The target is the molybdopterin synthase sulfur carrier subunit from Pterygota, the winged insects. Its binding site spans a largely hydrophobic patch of strands and loops, together with helical segments that mix leucines with charged residues.

Target sequence: MMTNNLKVPVKVLFFAKARELSGRKESELEIECSLTYECLLDTLVKEFSLELVENHLILAVNQEYKSAGHNIVLKAGDEIAVIPPLSGARRQALQNSIDPLVSGEV

Starting design, a helical minibinder of 86 residues: SLELLMDMAKTAIDLYEHNKKTGKGRFYVELAIEIFETIIEVIEESEKKHKGKNEIVSKIKKELEDYLKESKELLKEIKEEEAANQ

Structure prediction before any mutation:
């Protein structure tokens, strides 16, 4: 049936810091049609120079979040969004960064 | 510092603008709304806690409130289009 060498063209979208690091808003990428989340992440990081944010990226395929430990199946024309982390984990960090500005402390 | 605030704001704006341009689905604009609301809530909590305002932070908050309004309008349009296509 299948070798893992089959590659398909996909569209990669970059947001915020990922856009700055990659130097583009979007790109095409030829990539294996079946791979692990970790392999996809590693490929994106190396191809688009995303090492600085590697541990924090969130990936969505065709507008659906993907998570570690799962296999991903891609078809030609699929969309991969590379999104910096946005979750409540950053809320406290944001609070800590804003409070001094509002309170007048420098 | 303003660095994290600006990073999160730019992320949300990029997401909103992408959804607006493509008009496809609501995933990106829903995410943008969540981020805009989080930022605004944190700023408002800080302003209430310290009974004060920072001029630069307040200007950013106002810009984000405008983006949040536009994002909710876009989401409403998308939902209306989805309902019309049932």
């Amino acid at each position: 049936m299948m070798t893992n060498n089959l590659k398909v063209p996909v569209k990669v979208l970059f947001f915020a810091k990922a856009r700055e690091l990659s130097g583009r808003k979007e790109s095409e990428l030829e990539i294996e049609c079946s791979l692990t989340y970790e392999c996809l992440l590693d490929t994106l990081v190396k191809e688009f120079s995303l090492e600085l944010v590697e541990n924090h990226l969130i990936l969505a395929v065709n507008q659906e979040y993907k998570s570690a430990g799962h296999n991903i199946v891609l078809k030609a024309g699929d969309e991969i969004a590379v999104i910096p982390p946005l979750s409540g984990a950053r809320r406290q960090a944001l609070q800590n960064s804003i409070d001094p500005l509002v309170s007048g402390e420098v | 510092s303003l660095e994290l605030l600006m990073d999160m704001a730019k992320t949300a704006i990029d997401l909103y603008e992408h959804n607006k341009k493509t008009g496809k689905g609501r995933f990106y604009v829903e995410l943008a709304i969540e981020i805009f609301e989080t930022i605004i809530e944190v700023i408002e909590e800080s302003e209430k806690k310290h009974k004060g305002k920072n001029e630069i932070v307040s200007k950013i908050k106002k810009e984000l409130e405008d983006y949040l309004k536009e994002s909710k309008e876009l989401l409403k349009e998308i939902k209306e289009e989805e309902a019309a296509n049932q």

Nothing here is measured: all structures and effects on binding are a model's predictions. Each variant is made from the best design so far, called the parent sequence, and its changes are kept only where stated. Changed positions always belong to the binder.

## Variant 1

The changes are L to A at position 4, E to D at position 41 and S to F at position 46. L4 rests on target A93 and L94, E41 pairs with target R91, and S46 hydrogen-bonds to target D99. In this variant, the binder's predicted hold is weaker. D41 keeps the salt bridge, but A4 only grazes the target and F46 moves to target I98. Lost packing and the missing hydrogen bond may both contribute.

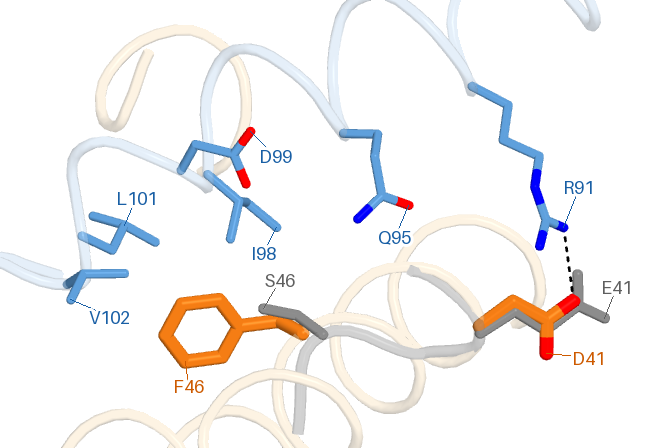
S to F at position 46 and E to D at position 41 near target R91, I98 and D99, with old side chains gray, new ones orange and target residues blue. Throughout, dashed lines are the polar contacts of just the one model drawn; some don't hold up in repeat predictions, and the text doesn't count them.

## Variant 2

V to W at position 42 replaces a residue lying against target R91, L94 and Q95. This binder is predicted to underperform the parent sequence by a wide margin. The model cannot place it reliably, possibly because tryptophan is too bulky to fit against the target helix.

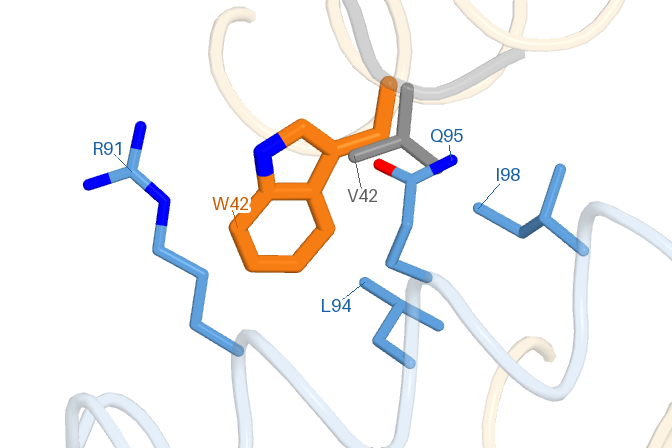
V to W at position 42, with target R91, L94, Q95 and I98.

## Variant 3

This variant combines M to Y at position 8, Y to H at position 28 and G to Y at position 52. M8 touches target L94, Y28 contacts target F15, Q63 and A81 and hydrogen-bonds to E79, and G52 grazes target V102. By the model's reckoning, it binds far more weakly than the parent sequence. No dependable structure emerges to show which change is responsible.

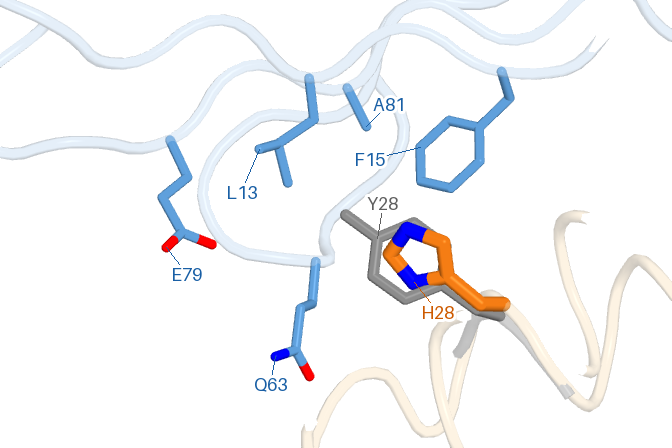
Y to H at position 28, with target F15, Q63, E79 and A81.

## Variant 4

D to Y at position 7 replaces a salt-bridge partner of target R90, and V to Y at position 42 alters the contact around target L94. The binder's computed hold is far weaker. Its placement is uncertain; crowding at position 42 is again plausible, although removing the charge of D7 may also matter.

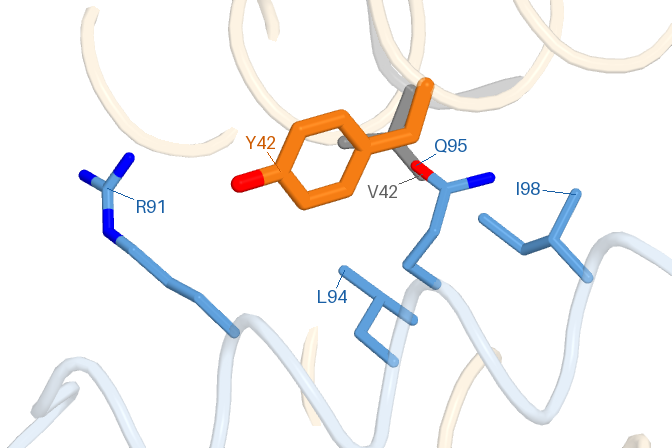
V to Y at position 42, with target R91, L94, Q95 and I98.

## Variant 5

The changes are V to D at position 42, beside target L94, and N to Q at position 54, where asparagine hydrogen-bonds to the backbone of target L101. This binder is expected to roughly match the parent sequence. The pose shifts, and neither new residue keeps a stable target contact. The contacts do not explain this tolerance, but valine itself appears dispensable.

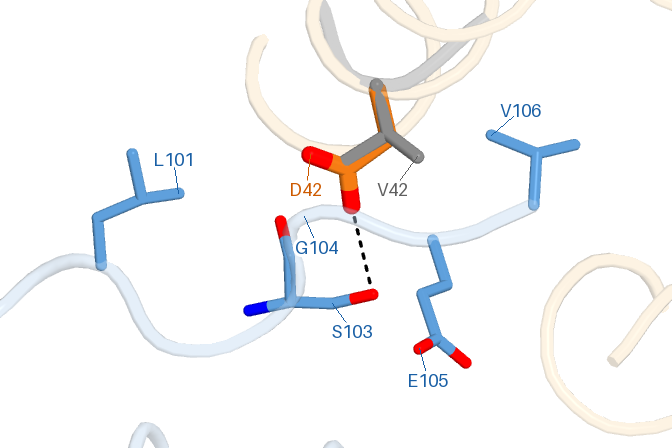
V to D at position 42, with the old binder overlaid on the new pose and target L101, S103 and E105 drawn.

## Variant 6

D to Y at position 14 replaces a residue that forms a salt bridge with target R19 and hydrogen-bonds to the backbone of target A16. The model rates this variant a weaker binder than the parent sequence. Y14 instead touches target L13 and F15 and hydrogen-bonds to E79, which apparently does not make up for the aspartate's interactions.

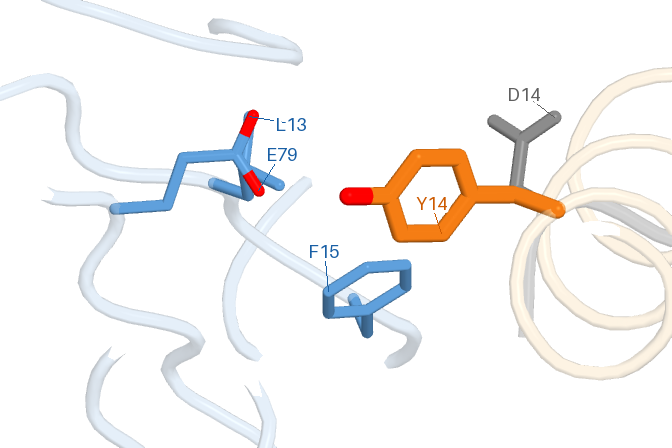
D to Y at position 14 near target L13, F15 and E79, with the old binder overlaid on the new pose.

## Variant 7

K to N at position 24 accompanies F to L at position 27. The K24 backbone hydrogen-bonds to target Q63, while F27 covers target A60, Q63, Y65 and I83. The predicted hold on the target is weaker. N24 keeps the backbone bond, but L27 no longer reaches target A60 or I83, suggesting reduced hydrophobic coverage as the cause.

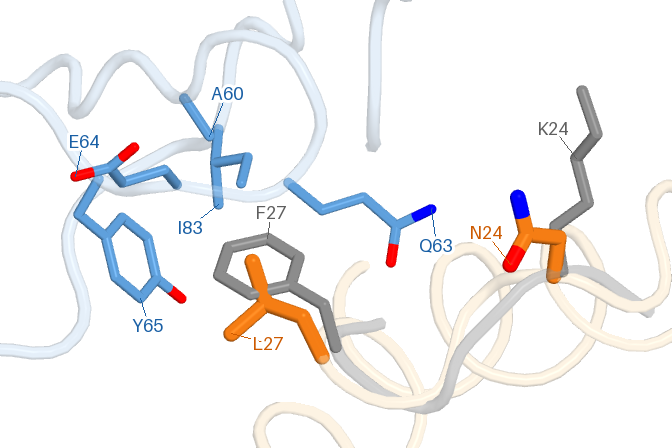
F to L at position 27 and K to N at position 24, with target A60, Q63, Y65 and I83.

## Variant 8

F to K at position 27 changes the same ring over target A60 and I83. The binder with lysine is predicted to underperform the parent sequence. K27 only brushes target Q63 and Y65; a flexible, charged chain probably suits this mostly nonpolar surface poorly.

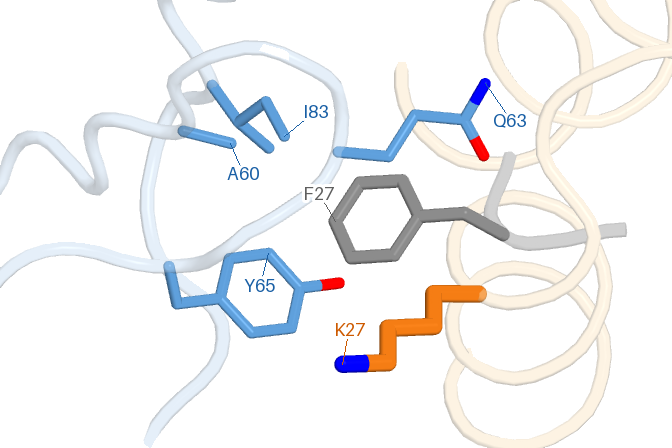
F to K at position 27, with target A60, Q63, Y65 and I83.

## Variant 9

F to Y at position 27 adds a hydroxyl to that ring. By the model's reckoning, this is a weaker binder than the parent sequence. Y27 reaches target I58 and leaves Q63, while binder Y28 loses packing against target F15 and E79. Accommodating the hydroxyl may unsettle neighboring contacts.

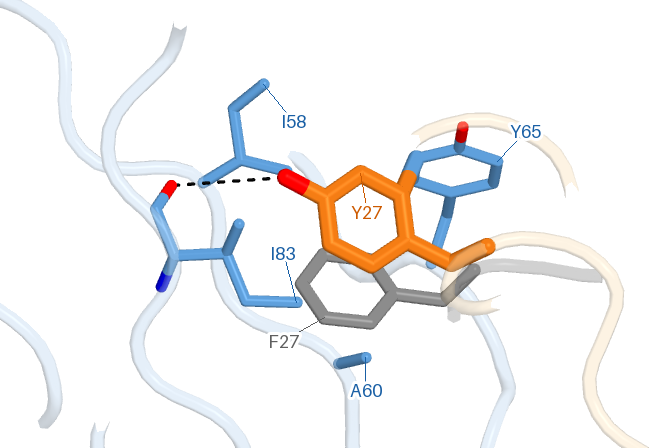
F to Y at position 27 near target I58, A60, Y65 and I83, with the old binder overlaid on the new pose.

## Variant 10

S to D at position 1 changes a residue whose backbone hydrogen-bonds to that of target S97. The modelled hold is essentially unchanged. D1 makes the same bond, which presumably depends little on the side chain.

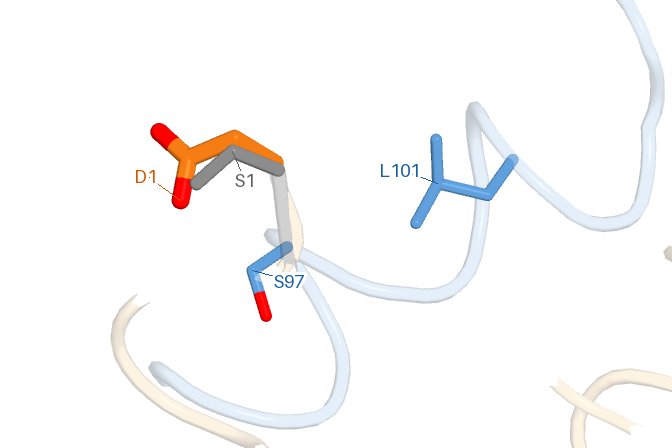
S to D at position 1, with target S97 and L101.

## Variant 11

The changes are H to M at position 18, E to W at position 41 and V to Y at position 42. H18 touches target L13 and F15, while E41 and V42 both meet target R91. This binder is predicted to fall far short of the parent sequence. As in the other variants with an aromatic at position 42, no reliable pose emerges, though the accompanying changes may contribute.

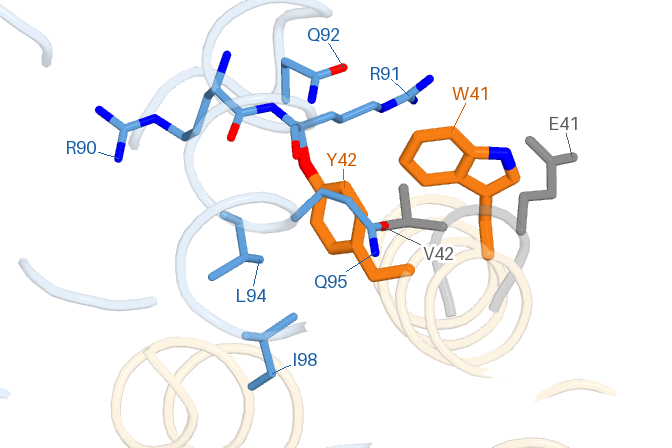
V to Y at position 42 and E to W at position 41, with target R91, L94 and Q95.

## Variant 12

E to R at position 34 reverses the charge of a residue with no persistent target contact. The model rates this variant a stronger binder than the parent sequence, and the change is carried forward. R34 hydrogen-bonds to target Y65, so its long side chain probably helps by extending the interface.

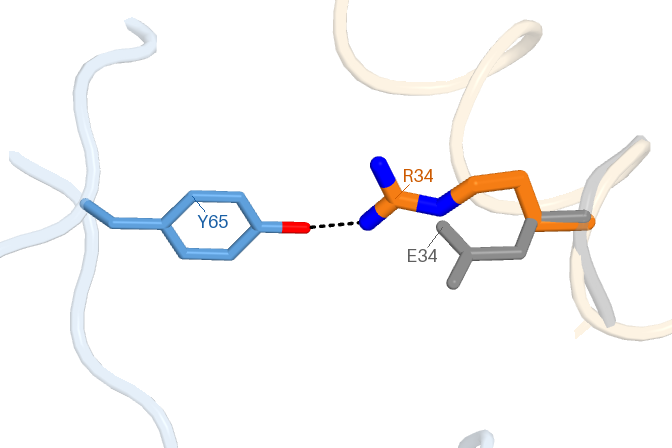
E to R at position 34, with target Y65.

## Variant 13

This variant has L to Y at position 15, F to T at position 27 and T to Q at position 38. The old residues touch target F15, the patch around target A60, and target R91, respectively. The predicted hold is far weaker. Y15 and Q38 keep those partners, while T27 hydrogen-bonds to target Q63 but leaves A60. Binder D14 also loses its bond to target A16, so several losses may add up.

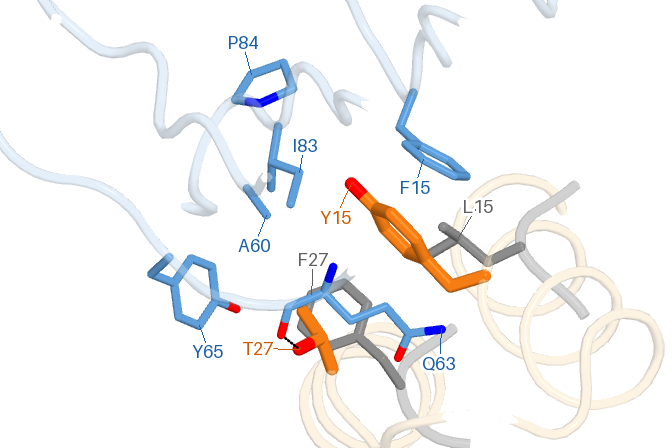
F to T at position 27 and L to Y at position 15, with target F15, A60, Q63 and Y65.

## Variant 14

The changes are L to Y at position 31, E to T at position 45 and H to Y at position 50. L31 touches target I83, E45 pairs with target R91, and H50 meets target D99, V102 and S103. This binder is predicted to outbind the parent sequence, and all three changes are kept.

Y31 lies against target Y65 and I83 and hydrogen-bonds to the backbone of target P84 and L86. T45 gives up the salt bridge and Y50 leaves target V102, making Y31 the likeliest contributor, though it is not tested alone. Binder K10 now sits near target R19, and binder D7 near target E20.

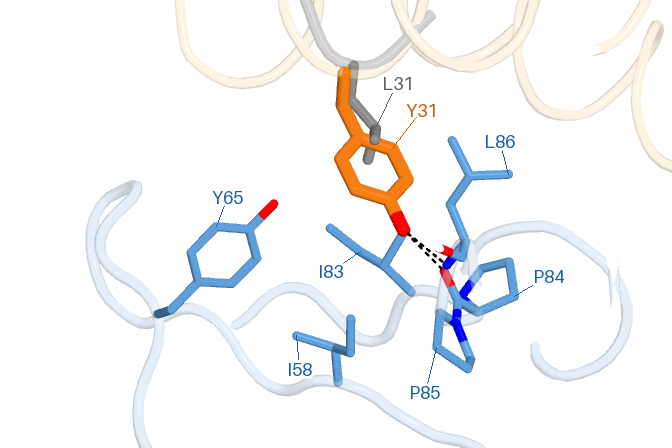
L to Y at position 31, with target Y65, I83, P84 and L86.

## Variant 15

K to Q at position 10 and K to A at position 21 replace two lysines, the first close to target R19 and the second without a lasting target contact. By the model's reckoning, this variant binds far more strongly than the parent sequence, and both changes are kept.

Q10 rests on target A16, binder D14 regains its bond to that residue's backbone, and binder D7 is no longer close to target E20. Relief of like-charge repulsion is a plausible reason, although the two changes are not separated.

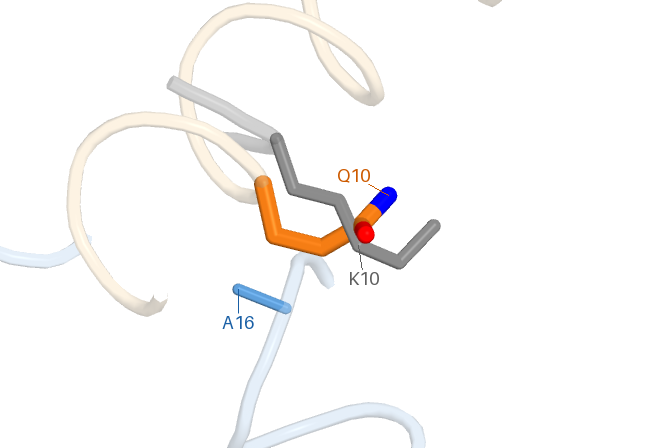
K to Q at position 10, with target A16.

## Variant 16

Q to W at position 10 replaces the glutamine resting on target A16. The binder's computed hold is weaker. W10 touches target A16 and K17, but binder D14 loses packing against target R19, as does binder Y31 against target Y65. The large ring may disturb more than it adds.

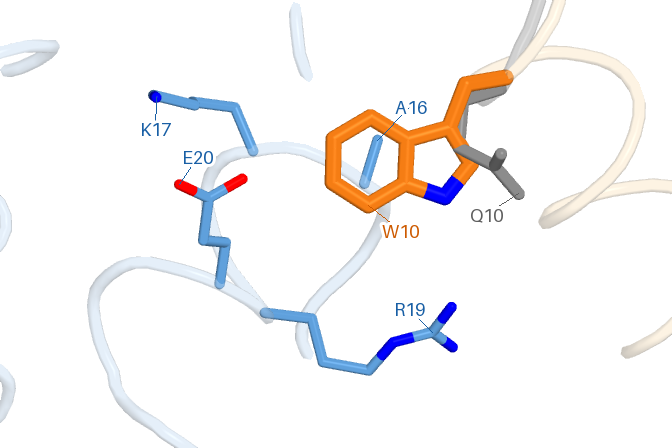
Q to W at position 10, with target A16, K17, R19 and E20.

## Variant 17

D to Q at position 7 replaces the partner of target R90, and F to Y at position 27 alters the ring over target A60 and I83. This binder is expected to underperform the parent sequence greatly. Q7 trades the salt bridge for hydrogen bonds to target E20 and R90, while Y27 leaves target A60 and Q63 for I58. Both changes may be costly, the tyrosine in keeping with variant 9.

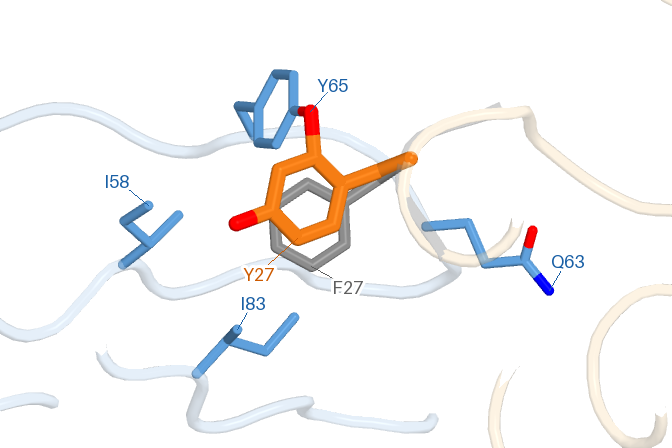
F to Y at position 27 near target I58, Q63, Y65 and I83, with the old binder overlaid on the new pose.

## Variant 18

The changes are G to H at position 25, T to Y at position 38 and E to D at position 41. G25 grazes target Q63, T38 touches target L86 and R91, and E41 pairs with that arginine. The model rates this variant a far weaker binder than the parent sequence.

H25 meets target Q63, Y38 hydrogen-bonds to the backbone of target S87 and R91, and D41 keeps the salt bridge. However, binder Q10 and D14 lose interactions with target A16, suggesting that the local gains come at the first helix's expense.

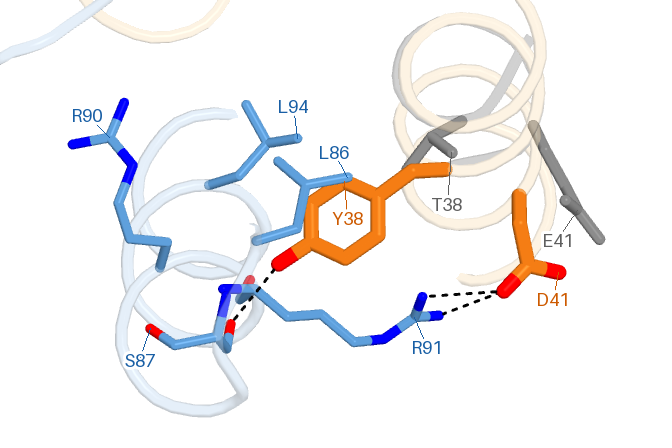
T to Y at position 38 and E to D at position 41, with target L86, S87 and R91.

## What the predictions favor

The best design is variant 15, predicted to bind far more strongly than the start through a confidently modelled interface. Its new residues are Q10, A21, Y31, R34, T45 and Y50.

Final sequence: SLELLMDMAQTAIDLYEHNKATGKGRFYVEYAIRIFETIIEVIETSEKKYKGKNEIVSKIKKELEDYLKESKELLKEIKEEEAANQ

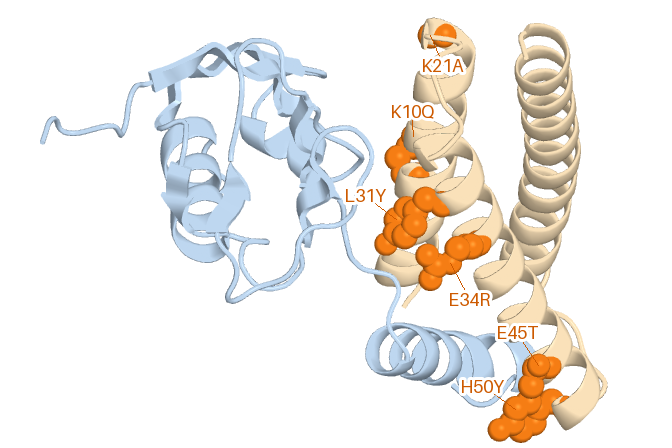
The final complex, with the target pale blue, the binder pale orange and side chains that differ from the start as orange spheres.

The predictions favor an aromatic cluster on the binder's second helix: F27 over target A60 and I83, Y28 against target F15 and E79, and Y31 bonded to the target's loop backbone. Nearby, an arginine at position 34 reaches target Y65. Hydrophobic binder residues L4, L5, M8, I39 and V42 surround target L94, while acidic D7, D14 and E41 pair with target R90, R19 and R91, respectively. Position 10 appears best served by a neutral side chain of moderate size.

The predictions disfavor every tested replacement of F27, even tyrosine, along with large aromatics at positions 10, 14 and 42 and, probably, positive charge near target R19. Added contacts seem most useful when they leave the aromatic cluster seated on the target.